The target is a membrane-binding protein from Mucilaginibacter.

Target sequence: MALLLFSCTKQRSNLKIAMNNAGFSQSGDVVLYHNQPFNGIAYTLYPTGDTARRAEYVNGKQDGWLKWWYPNKQPDQVRWFADGKKQGVHRGWWPGGQQKFEYHFTDDELDGELKEWGANGRMYRFFHYKMGHEEGSEKMWWEDGKVRANYVIINGEKFGLFGQKLCVNGLRKRS

Starting binder: MKKKTPKLLVEFFDSKTGTVDKTITLDADLSPDDKEDLRDFLLLSGVVKDDSGRPYQYINIIRIR

A model of the two together, with the target as the first chain:
């Protein structure tokens, strides 16, 4: 039992450093702290001392939670990163606490359901993506709740009601 | 034929009051992900500053057209 496992565990740290600290710099897409890839938590504060933004870093890349808050302390958004890439479910809220969006990512690409709501709590977009491309049911609504678009994408081809798109080429003729 | 570009409102919040301090409008058709990336860029770069020359600590983007 002399086997030393170099764990693939990330070098995660609970070190919290304010984002305006002079030790921060950047080399390409890697955040450095005192010239080493940053491991820890970078944050910004409102003058009240309340947190505005909190982001977790491992080896200078976002890894773990990214969280934002409104000045009223309500959650703004919660996002997840692994090795600098968006992964999993990302959520946002309006200042009143109503849901604003729900996005699903795999390796920075939209993948799965995409939902968006207005501040009045009504959903105005429900799309489906497969690795960055629309695939599946695609629905949109006007602010009054009437259907704006209701189509399906199957292998890149659109079927159904497209709504009034600016690029709907036939839109202009028809009279 | 005229094309209608969405209009976005970029709100920069006063860190003391939590209310909107400055706004910028953009005529742009951004994907949902691009809107969030733009918000992060504006925060981290500090290219838009308050009247005291300090970077904003909180920014929001909404569609208004």
């Amino acid at each position: 039992m002399a086997l030393l496992l170099f764990s693939c565990t990330k070098q995660r740290s609970n070190l919290k450093i304010a984002m305006n600290n002079a030790g921060f710099s950047q080399s390409g897409d890697v955040v450095l702290y005192h010239n080493q890839p940053f491991n820890g938590i970078a944050y910004t504060l409102y003058p009240t001392g309340d947190t505005a933004r909190r982001a977790e870093y491992v080896n200078g890349k976002q890894d773990g939670w990214l969280k934002w808050w409104y000045p009223n302390k309500q959650p703004d958004q919660v996002r997840w990163f692994a090795d600098g890439k968006k992964q999993g479910v990302h959520r946002g809220w309006w200042p009143g606490g109503q849901q604003k969006f729900e996005y699903h990512f795999t390796d920075d690409e939209l993948d799965g359901e995409l939902k968006e709501w207005g501040a009045n709590g009504r959903m105005y977009r429900f799309f489906h993506y497969k690795m960055g491309h629309e695939e599946g049911s695609e629905k949109m609504w006007w602010e009054d709740g009437k259907v704006r678009a209701n189509y399906v994408i199957i292998n890149g081809e659109k079927f159904g009601l497209f709504g009034q798109k600016l690029c709907v080429n036939g839109l202009r003729k028809r009279s | 034929m005229k094309k209608k570009t969405p209009k976005l409102l970029v709100e920069f919040f006063d860190s003391k009051t939590g209310t909107v301090d400055k706004t910028i409008t953009l005529d742009a058709d951004l994907s949902p992900d691009d809107k969030e990336d733009l918000r992060d860029f504006l925060l981290l770069s500090g290219v838009v500053k308050d009247d005291s020359g300090r970077p904003y600590q909180y920014i929001n983007i909404i569609r208004i057209r």

All structures and binding outcomes here are computer predictions, and none was measured.

## Mutant 1: Asp33Tyr, Glu36Leu, Arg39Leu

With Asp33Tyr, Glu36Leu and Arg39Leu in the binder's helix, predicted binding was weaker than for the starting design, the first reference. Asp33 had formed salt bridges with target Arg79 and Lys86, Glu36 a hydrogen bond with Gln77, and Arg39 a salt bridge with Asp76. The mutant had no reliable pose, perhaps because so much polar pairing vanished at once.

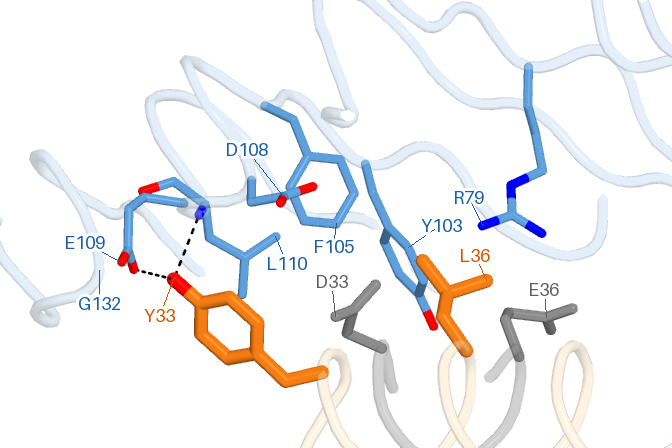
Asp33Tyr and Glu36Leu near target Arg79, Tyr103 and Phe105, with old side chains gray, new ones orange and target residues blue. Only one of the repeated predictions is pictured each time, with dashes for its possible hydrogen bonds; the discussion ignores those that don't recur across predictions.

## Mutant 2: Met1Tyr, Pro32Arg, Arg39Tyr

Met1Tyr, Pro32Arg and Arg39Tyr together were computed to be unfavorable. Met1 had made no lasting contact, but Pro32 had rested against target Tyr103 and Leu114, a nonpolar patch that may not suit arginine. Tyr39 also lacked the charge to pair with target Asp76. The mutant's placement was uncertain.

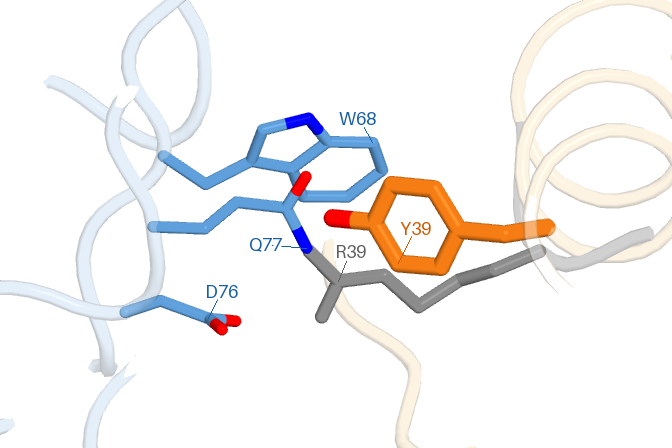
Arg39Tyr overlaid on the reference pose, beside target Trp68, Asp76 and Gln77.

## Mutant 3: Pro32Ala, Arg39Lys, Arg63Lys

Pro32Ala, Arg39Lys and Arg63Lys gave a predicted loss, with no dependable pose. Arg63, on a binder strand, had no stable target partner. Alanine offers less packing surface than proline, and lysine lacks arginine's flat end for lying against target Trp68, so either helix swap could have mattered.

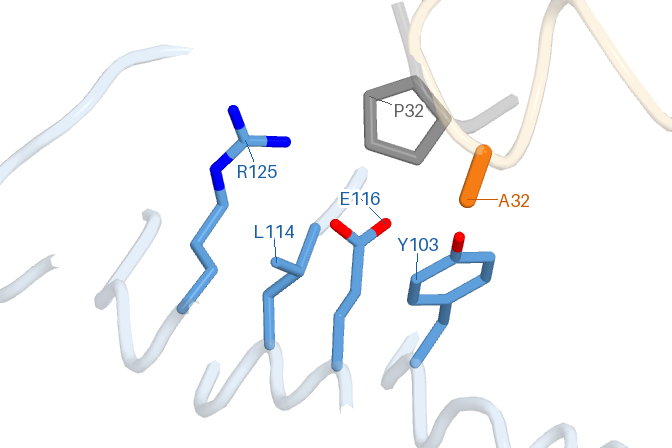
Pro32Ala overlaid on the reference pose, near target Tyr103, Leu114 and Glu116.

## Mutant 4: Glu36Asp

Glu36Asp left predicted binding about the same. Binder Glu36 had reached target Gln77 and Phe101, but the shorter acid's contacts could not be established because the pose was uncertain.

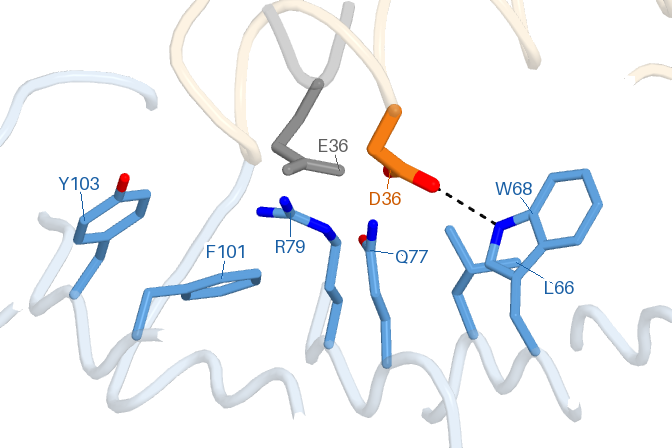
Glu36Asp among target Trp68, Gln77, Arg79 and Phe101.

## Mutant 5: Lys3Asp, Asp33Glu, Gln57Val

Lys3Asp, Asp33Glu and Gln57Val were computed to be roughly neutral. Glu33 kept target Lys86 and Phe105 but lost the Arg79 salt bridge. On a binder strand, Val57 packed against target Thr44 and Tyr46, where glutamine had only grazed the surface, while loop position 3 remained peripheral. The changes may have offset one another.

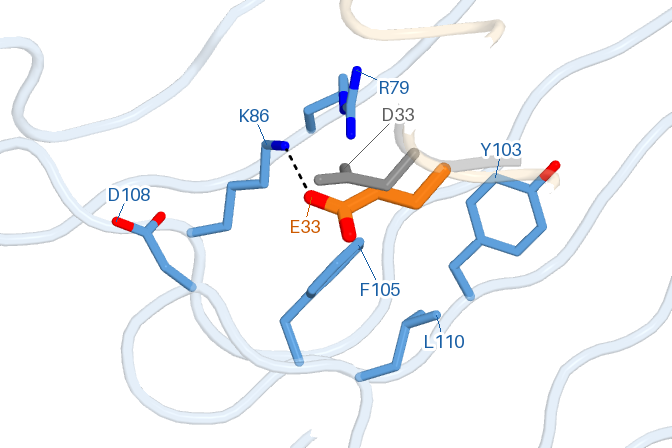
Asp33Glu near target Arg79, Lys86 and Phe105.

## Mutant 6: Leu44Trp

Leu44Trp was predicted to stabilize the complex, and the mutant became the reference. Leucine at this helix position had only brushed target Arg53. Tryptophan spread across target Met19, Phe24, Val31, Ala42 and Tyr57 and hydrogen-bonded to Tyr57, suggesting that it filled an unused hydrophobic patch. The binder also shifted, bringing its Pro32 against target Phe101 and its Glu36 against Leu66 and Trp68.

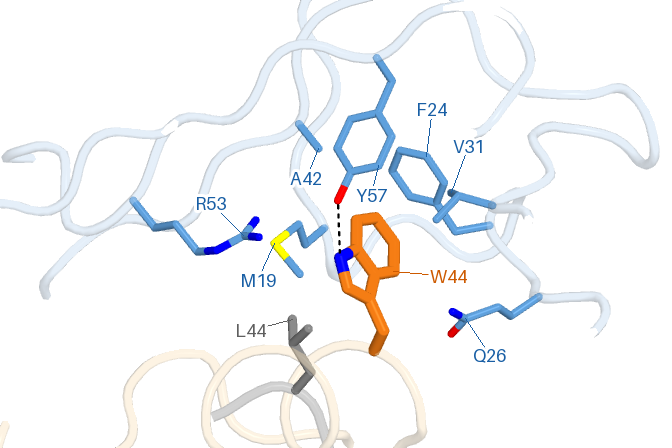
Leu44Trp with target Met19, Phe24, Val31, Ala42 and Tyr57.

## Mutant 7: Pro32Arg, Glu36Ile, Asp37Trp

Predicted binding was much weaker with Pro32Arg, Glu36Ile and Asp37Trp. These swaps put a charge by target Phe101 and Tyr103 and removed the side chains that had hydrogen-bonded to Trp68 and paired with Lys86. No reliable pose emerged to separate their effects.

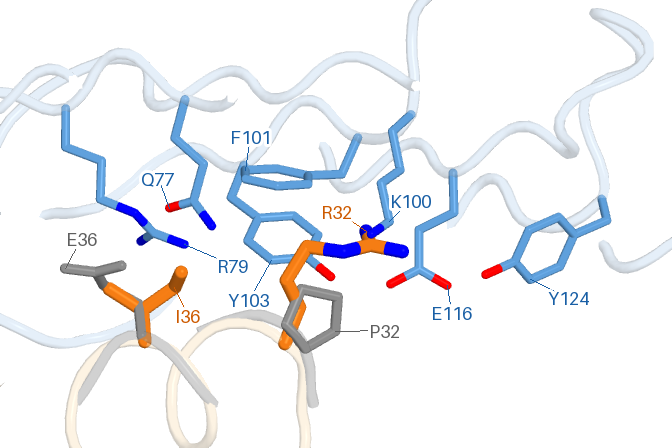
Glu36Ile and Pro32Arg overlaid on the reference pose, near target Arg79, Phe101 and Tyr103.

## Mutant 8: Ser15Trp, Pro32Ile, Trp44Glu

Ser15Trp, Pro32Ile and Trp44Glu produced a large predicted loss and an uncertain pose. Loop residue Ser15 had only skimmed target Pro47, and position 32 stayed nonpolar. A likelier culprit was Glu44, which put a charge where tryptophan had covered the hydrophobic patch.

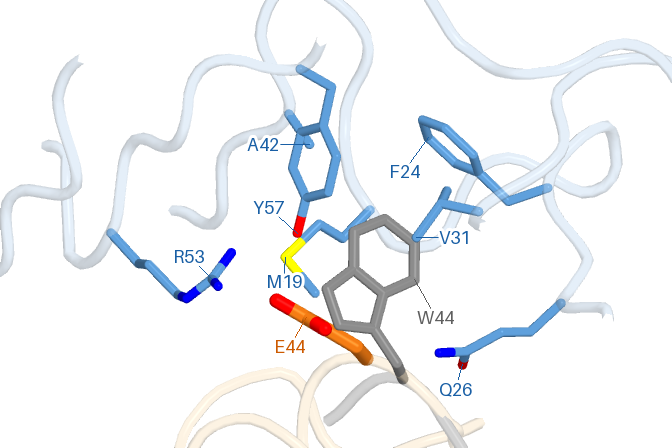
Trp44Glu overlaid on the reference pose, by target Met19, Phe24 and Tyr57.

## Mutant 9: Asp33Glu

Asp33Glu alone was computed to be unfavorable. Aspartate had paired with target Arg79 and Lys86 and touched Tyr103. The longer acid may have fitted this arrangement less well, though the mutant had no dependable pose to show it.

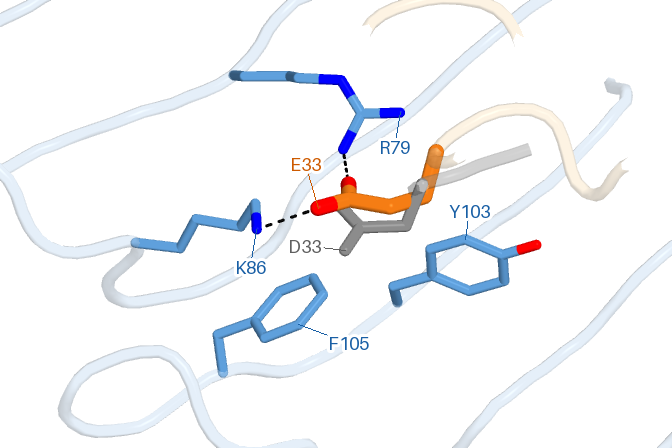
Asp33Glu beside target Arg79, Lys86 and Tyr103.

## Mutant 10: Asp33Glu, Glu36Leu, Trp44Val

Combining Asp33Glu, Glu36Leu and Trp44Val gave a large predicted gain and a new reference. Leu36 gave up the hydrogen bond to target Trp68 and packed against Arg79, Phe101 and Tyr103, plausibly a better match for that aromatic surface. Glu33 lost its salt bridges and lay against target Phe105 and Leu110, while binder Asp37 picked up Arg79. Val44 retained only target Met19, so tryptophan's broad coverage was dispensable here. Asp33Glu had been unfavorable alone, showing how much a swap can depend on its companions.

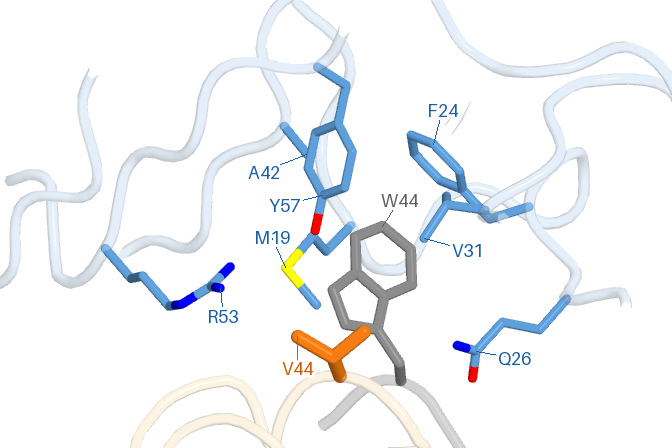
Trp44Val near target Met19, Phe24 and Tyr57.

## Mutant 11: Ser15Ala, Arg39Gln, Tyr58Arg

With Ser15Ala, Arg39Gln and Tyr58Arg, the mutant was expected to be a much weaker binder. Ala15 touched target Tyr46 and Pro47, and Gln39 traded Trp68 and Asp76 for a hydrogen bond to Gln77. Strand residue 58 left target Tyr46 and Trp68 for Tyr70. The pose shifted, bringing binder Arg63 near target Arg148, so lost aromatic packing and charge repulsion may both have contributed.

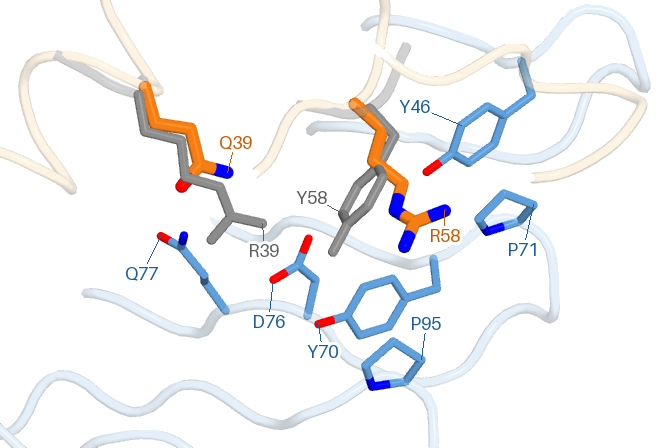
Tyr58Arg and Arg39Gln near target Tyr46, Tyr70, Asp76 and Gln77, with the old binder overlaid on the new pose.

## Mutant 12: Phe41Lys, Ser45Thr, Pro55Asn

Phe41Lys, Ser45Thr and Pro55Asn were predicted to destabilize the complex greatly. The contacts did not explain this: helix position 41 still had no target partner, Thr45 grazed target Gln26 as serine had, and loop residue Asn55 gained target Asn20. Phe41 or Pro55 may have supported the binder's own fold.

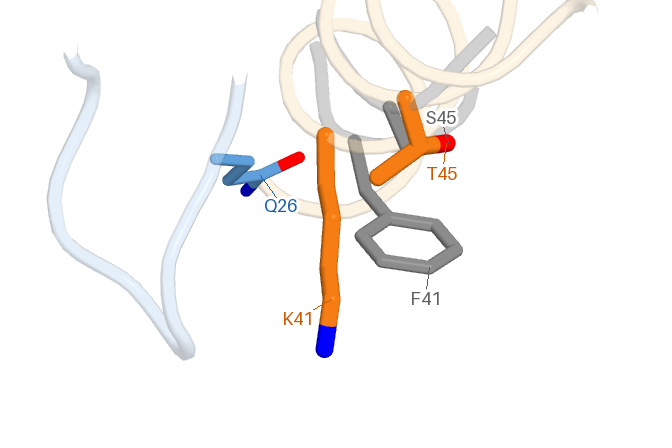
Ser45Thr and Phe41Lys, with target Gln26.

## Mutant 13: Asp14Trp

The single swap Asp14Trp brought a large predicted loss. Aspartate had only brushed target Pro47, and tryptophan found no lasting partner. So small a contact change left the result unexplained, although aspartate often helps shape loops like this one.

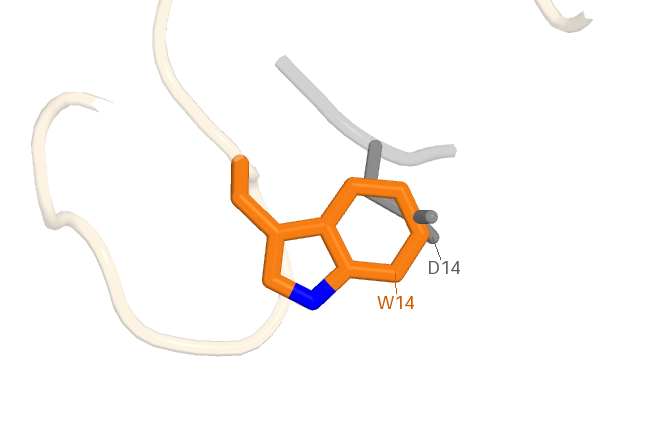
Asp14Trp, with no target residue close enough to draw.

## Mutant 14: Pro32Ile, Arg39Gln, Gln57Val

Predicted binding was stronger with Pro32Ile, Arg39Gln and Gln57Val, and this mutant became the reference. Ile32 kept target Tyr103 and Glu116 and exchanged Leu114 for Lys100 and Phe101, a plausible fit for a branched nonpolar side chain. Gln39 stayed against target Trp68, replacing the Asp76 salt bridge with a hydrogen bond to Gln77. Val57 kept the backbone hydrogen bond to target Thr44 and added packing on Leu45.

Elsewhere, binder Phe13 reached target Pro71, binder Glu33 paired with Lys86, and binder Asp40 hydrogen-bonded to Gln62. Each swap had appeared earlier in a neutral or unfavorable combination, and none could be credited alone.

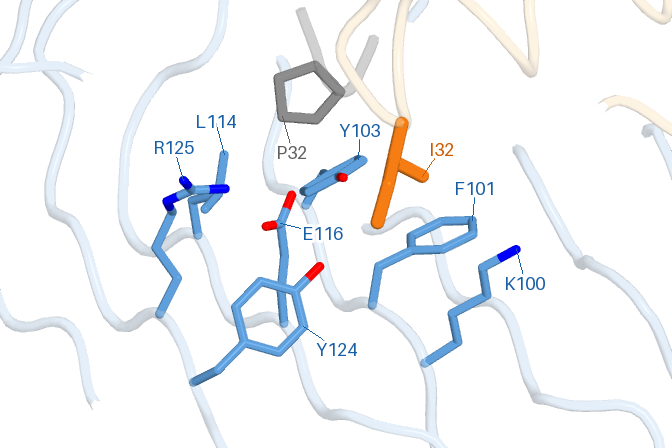
Pro32Ile among target Lys100, Phe101, Tyr103 and Glu116.

## Mutant 15: Tyr58Arg

On its own, Tyr58Arg weakened predicted binding. Tyrosine had nestled among target Tyr46, Trp68, Tyr70 and Pro71 and hydrogen-bonded to Asp76. Arginine kept the aromatic neighbors, formed a salt bridge with Asp76 and added hydrogen bonds, but lost Pro71. Binder Phe13 also lost Pro71, and binder Asp40 lost its hydrogen bonds to target Gln62 and Trp68. The ring apparently did more for the overall fit than the new polar contacts.

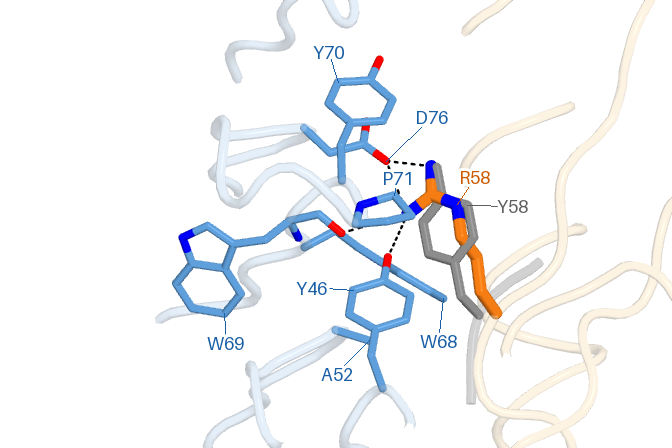
Tyr58Arg with target Tyr46, Trp68, Tyr70, Pro71 and Asp76.

## Mutant 16: Glu33Leu, Leu36Trp, Tyr58Phe

Glu33Leu, Leu36Trp and Tyr58Phe were computed to be highly unfavorable, with no reliable pose. The swaps removed the charge that paired with target Lys86 and the hydroxyl that bonded to Asp76. Trp36 may also have been too bulky beside target Arg79 and Phe101.

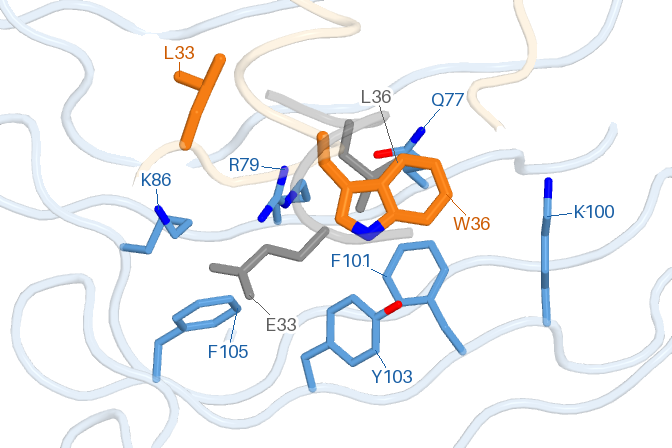
Leu36Trp and Glu33Leu near target Arg79, Lys86, Phe101 and Phe105.

## Mutant 17: Gly18Ile, Asp37Tyr, Ile59Val

A large predicted loss followed Gly18Ile, Asp37Tyr and Ile59Val. None of the new residues held a target contact. Loop Gly18 and strand Ile59 had made only glancing ones, but Asp37 had paired with target Arg79 and Lys86. Losing that acid probably hurt, even though binder Glu33 picked up Arg79, and replacing glycine may have strained the loop.

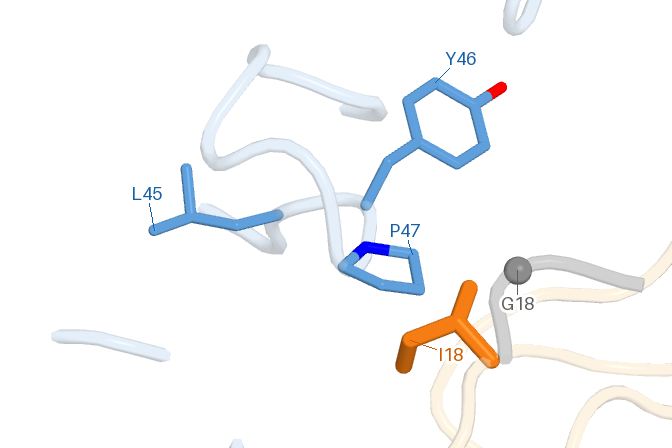
Gly18Ile near target Leu45, Tyr46 and Pro47.

## Mutant 18: Leu36Met

Leu36Met made little difference to predicted binding, and the reference stayed. Methionine kept target Arg79 and Phe101 and also reached Gln77 and Tyr103, while binder Asp40 lost its hydrogen bond to target Trp68. The site seemed to accept either medium-sized nonpolar side chain.

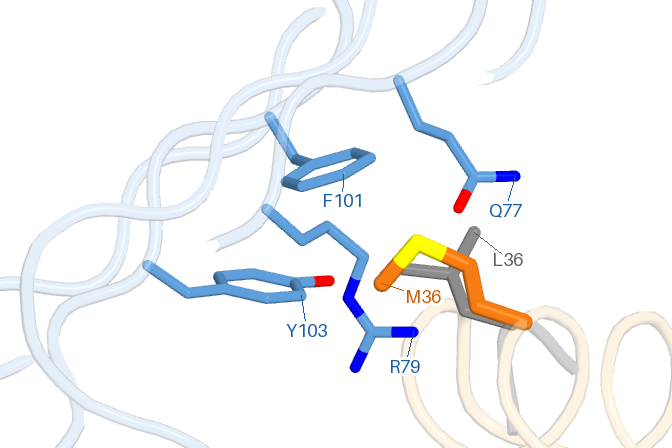
Leu36Met among target Gln77, Arg79, Phe101 and Tyr103.

## Mutant 19: Glu33Ile, Gln39Glu, Val44Glu

Glu33Ile, Gln39Glu and Val44Glu were predicted to destabilize the complex greatly, and the pose was uncertain. Ile33 could not pair with target Lys86, Glu39 brought negative charge near Asp76, and Glu44 replaced a nonpolar contact with Met19. Any of these mismatches could have contributed.

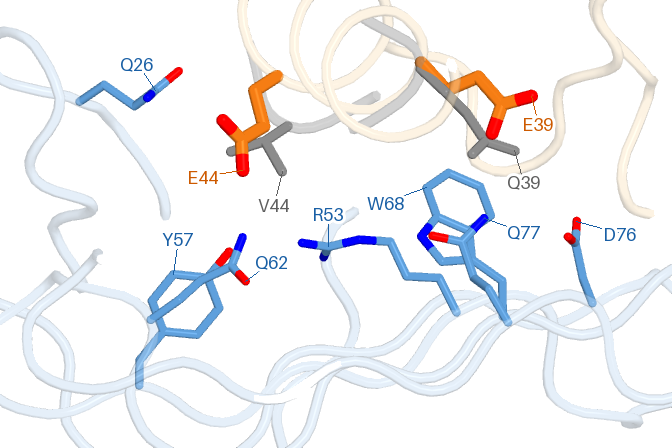
Val44Glu and Gln39Glu overlaid on the reference pose, near target Arg53, Trp68, Asp76 and Gln77.

## What the target wants

The best design was mutant 14, carrying Pro32Ile, Asp33Glu, Glu36Leu, Arg39Gln, Leu44Val and Gln57Val. It had a confidently modelled interface and was expected to be a much stronger binder than the starting design.

Final binder: MKKKTPKLLVEFFDSKTGTVDKTITLDADLSIEDKLDLQDFLLVSGVVKDDSGRPYVYINIIRIR

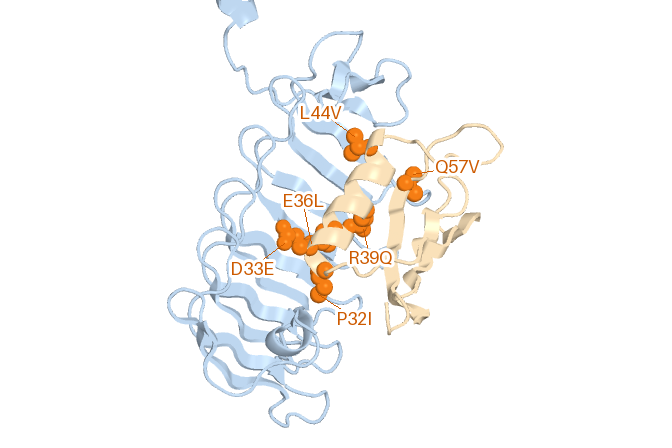
The final complex, with the target pale blue, the binder pale orange and side chains that differ from the start as orange spheres.

The predictions favored a binder helix mixing nonpolar and acidic side chains, though most swaps were tested only in groups. Ile32 and leucine or methionine at 36 suited the surface around target Phe101. Acids at 33 and 37 matched target Lys86, with Asp37 also holding Arg79. Gln39, Asp40 and Leu43 gathered around target Trp68, with Asp40 also pairing with Arg53, and a hydrophobic residue at 44 met target Met19. On the binder's strand, the predictions favored Val57 alongside target Thr44 and Leu45, and Tyr58 within the Tyr46, Trp68 and Tyr70 cluster.

Arginine at 58 and tryptophan at 14 were each computed to be unfavorable alone. Arginine at 32, glutamate at 44 and loss of the acid at 33 or 37 appeared only in combinations with weaker predicted binding. The predictions also argued for caution at binder positions such as 14, 18 and 41, where little target contact did not guarantee a harmless swap.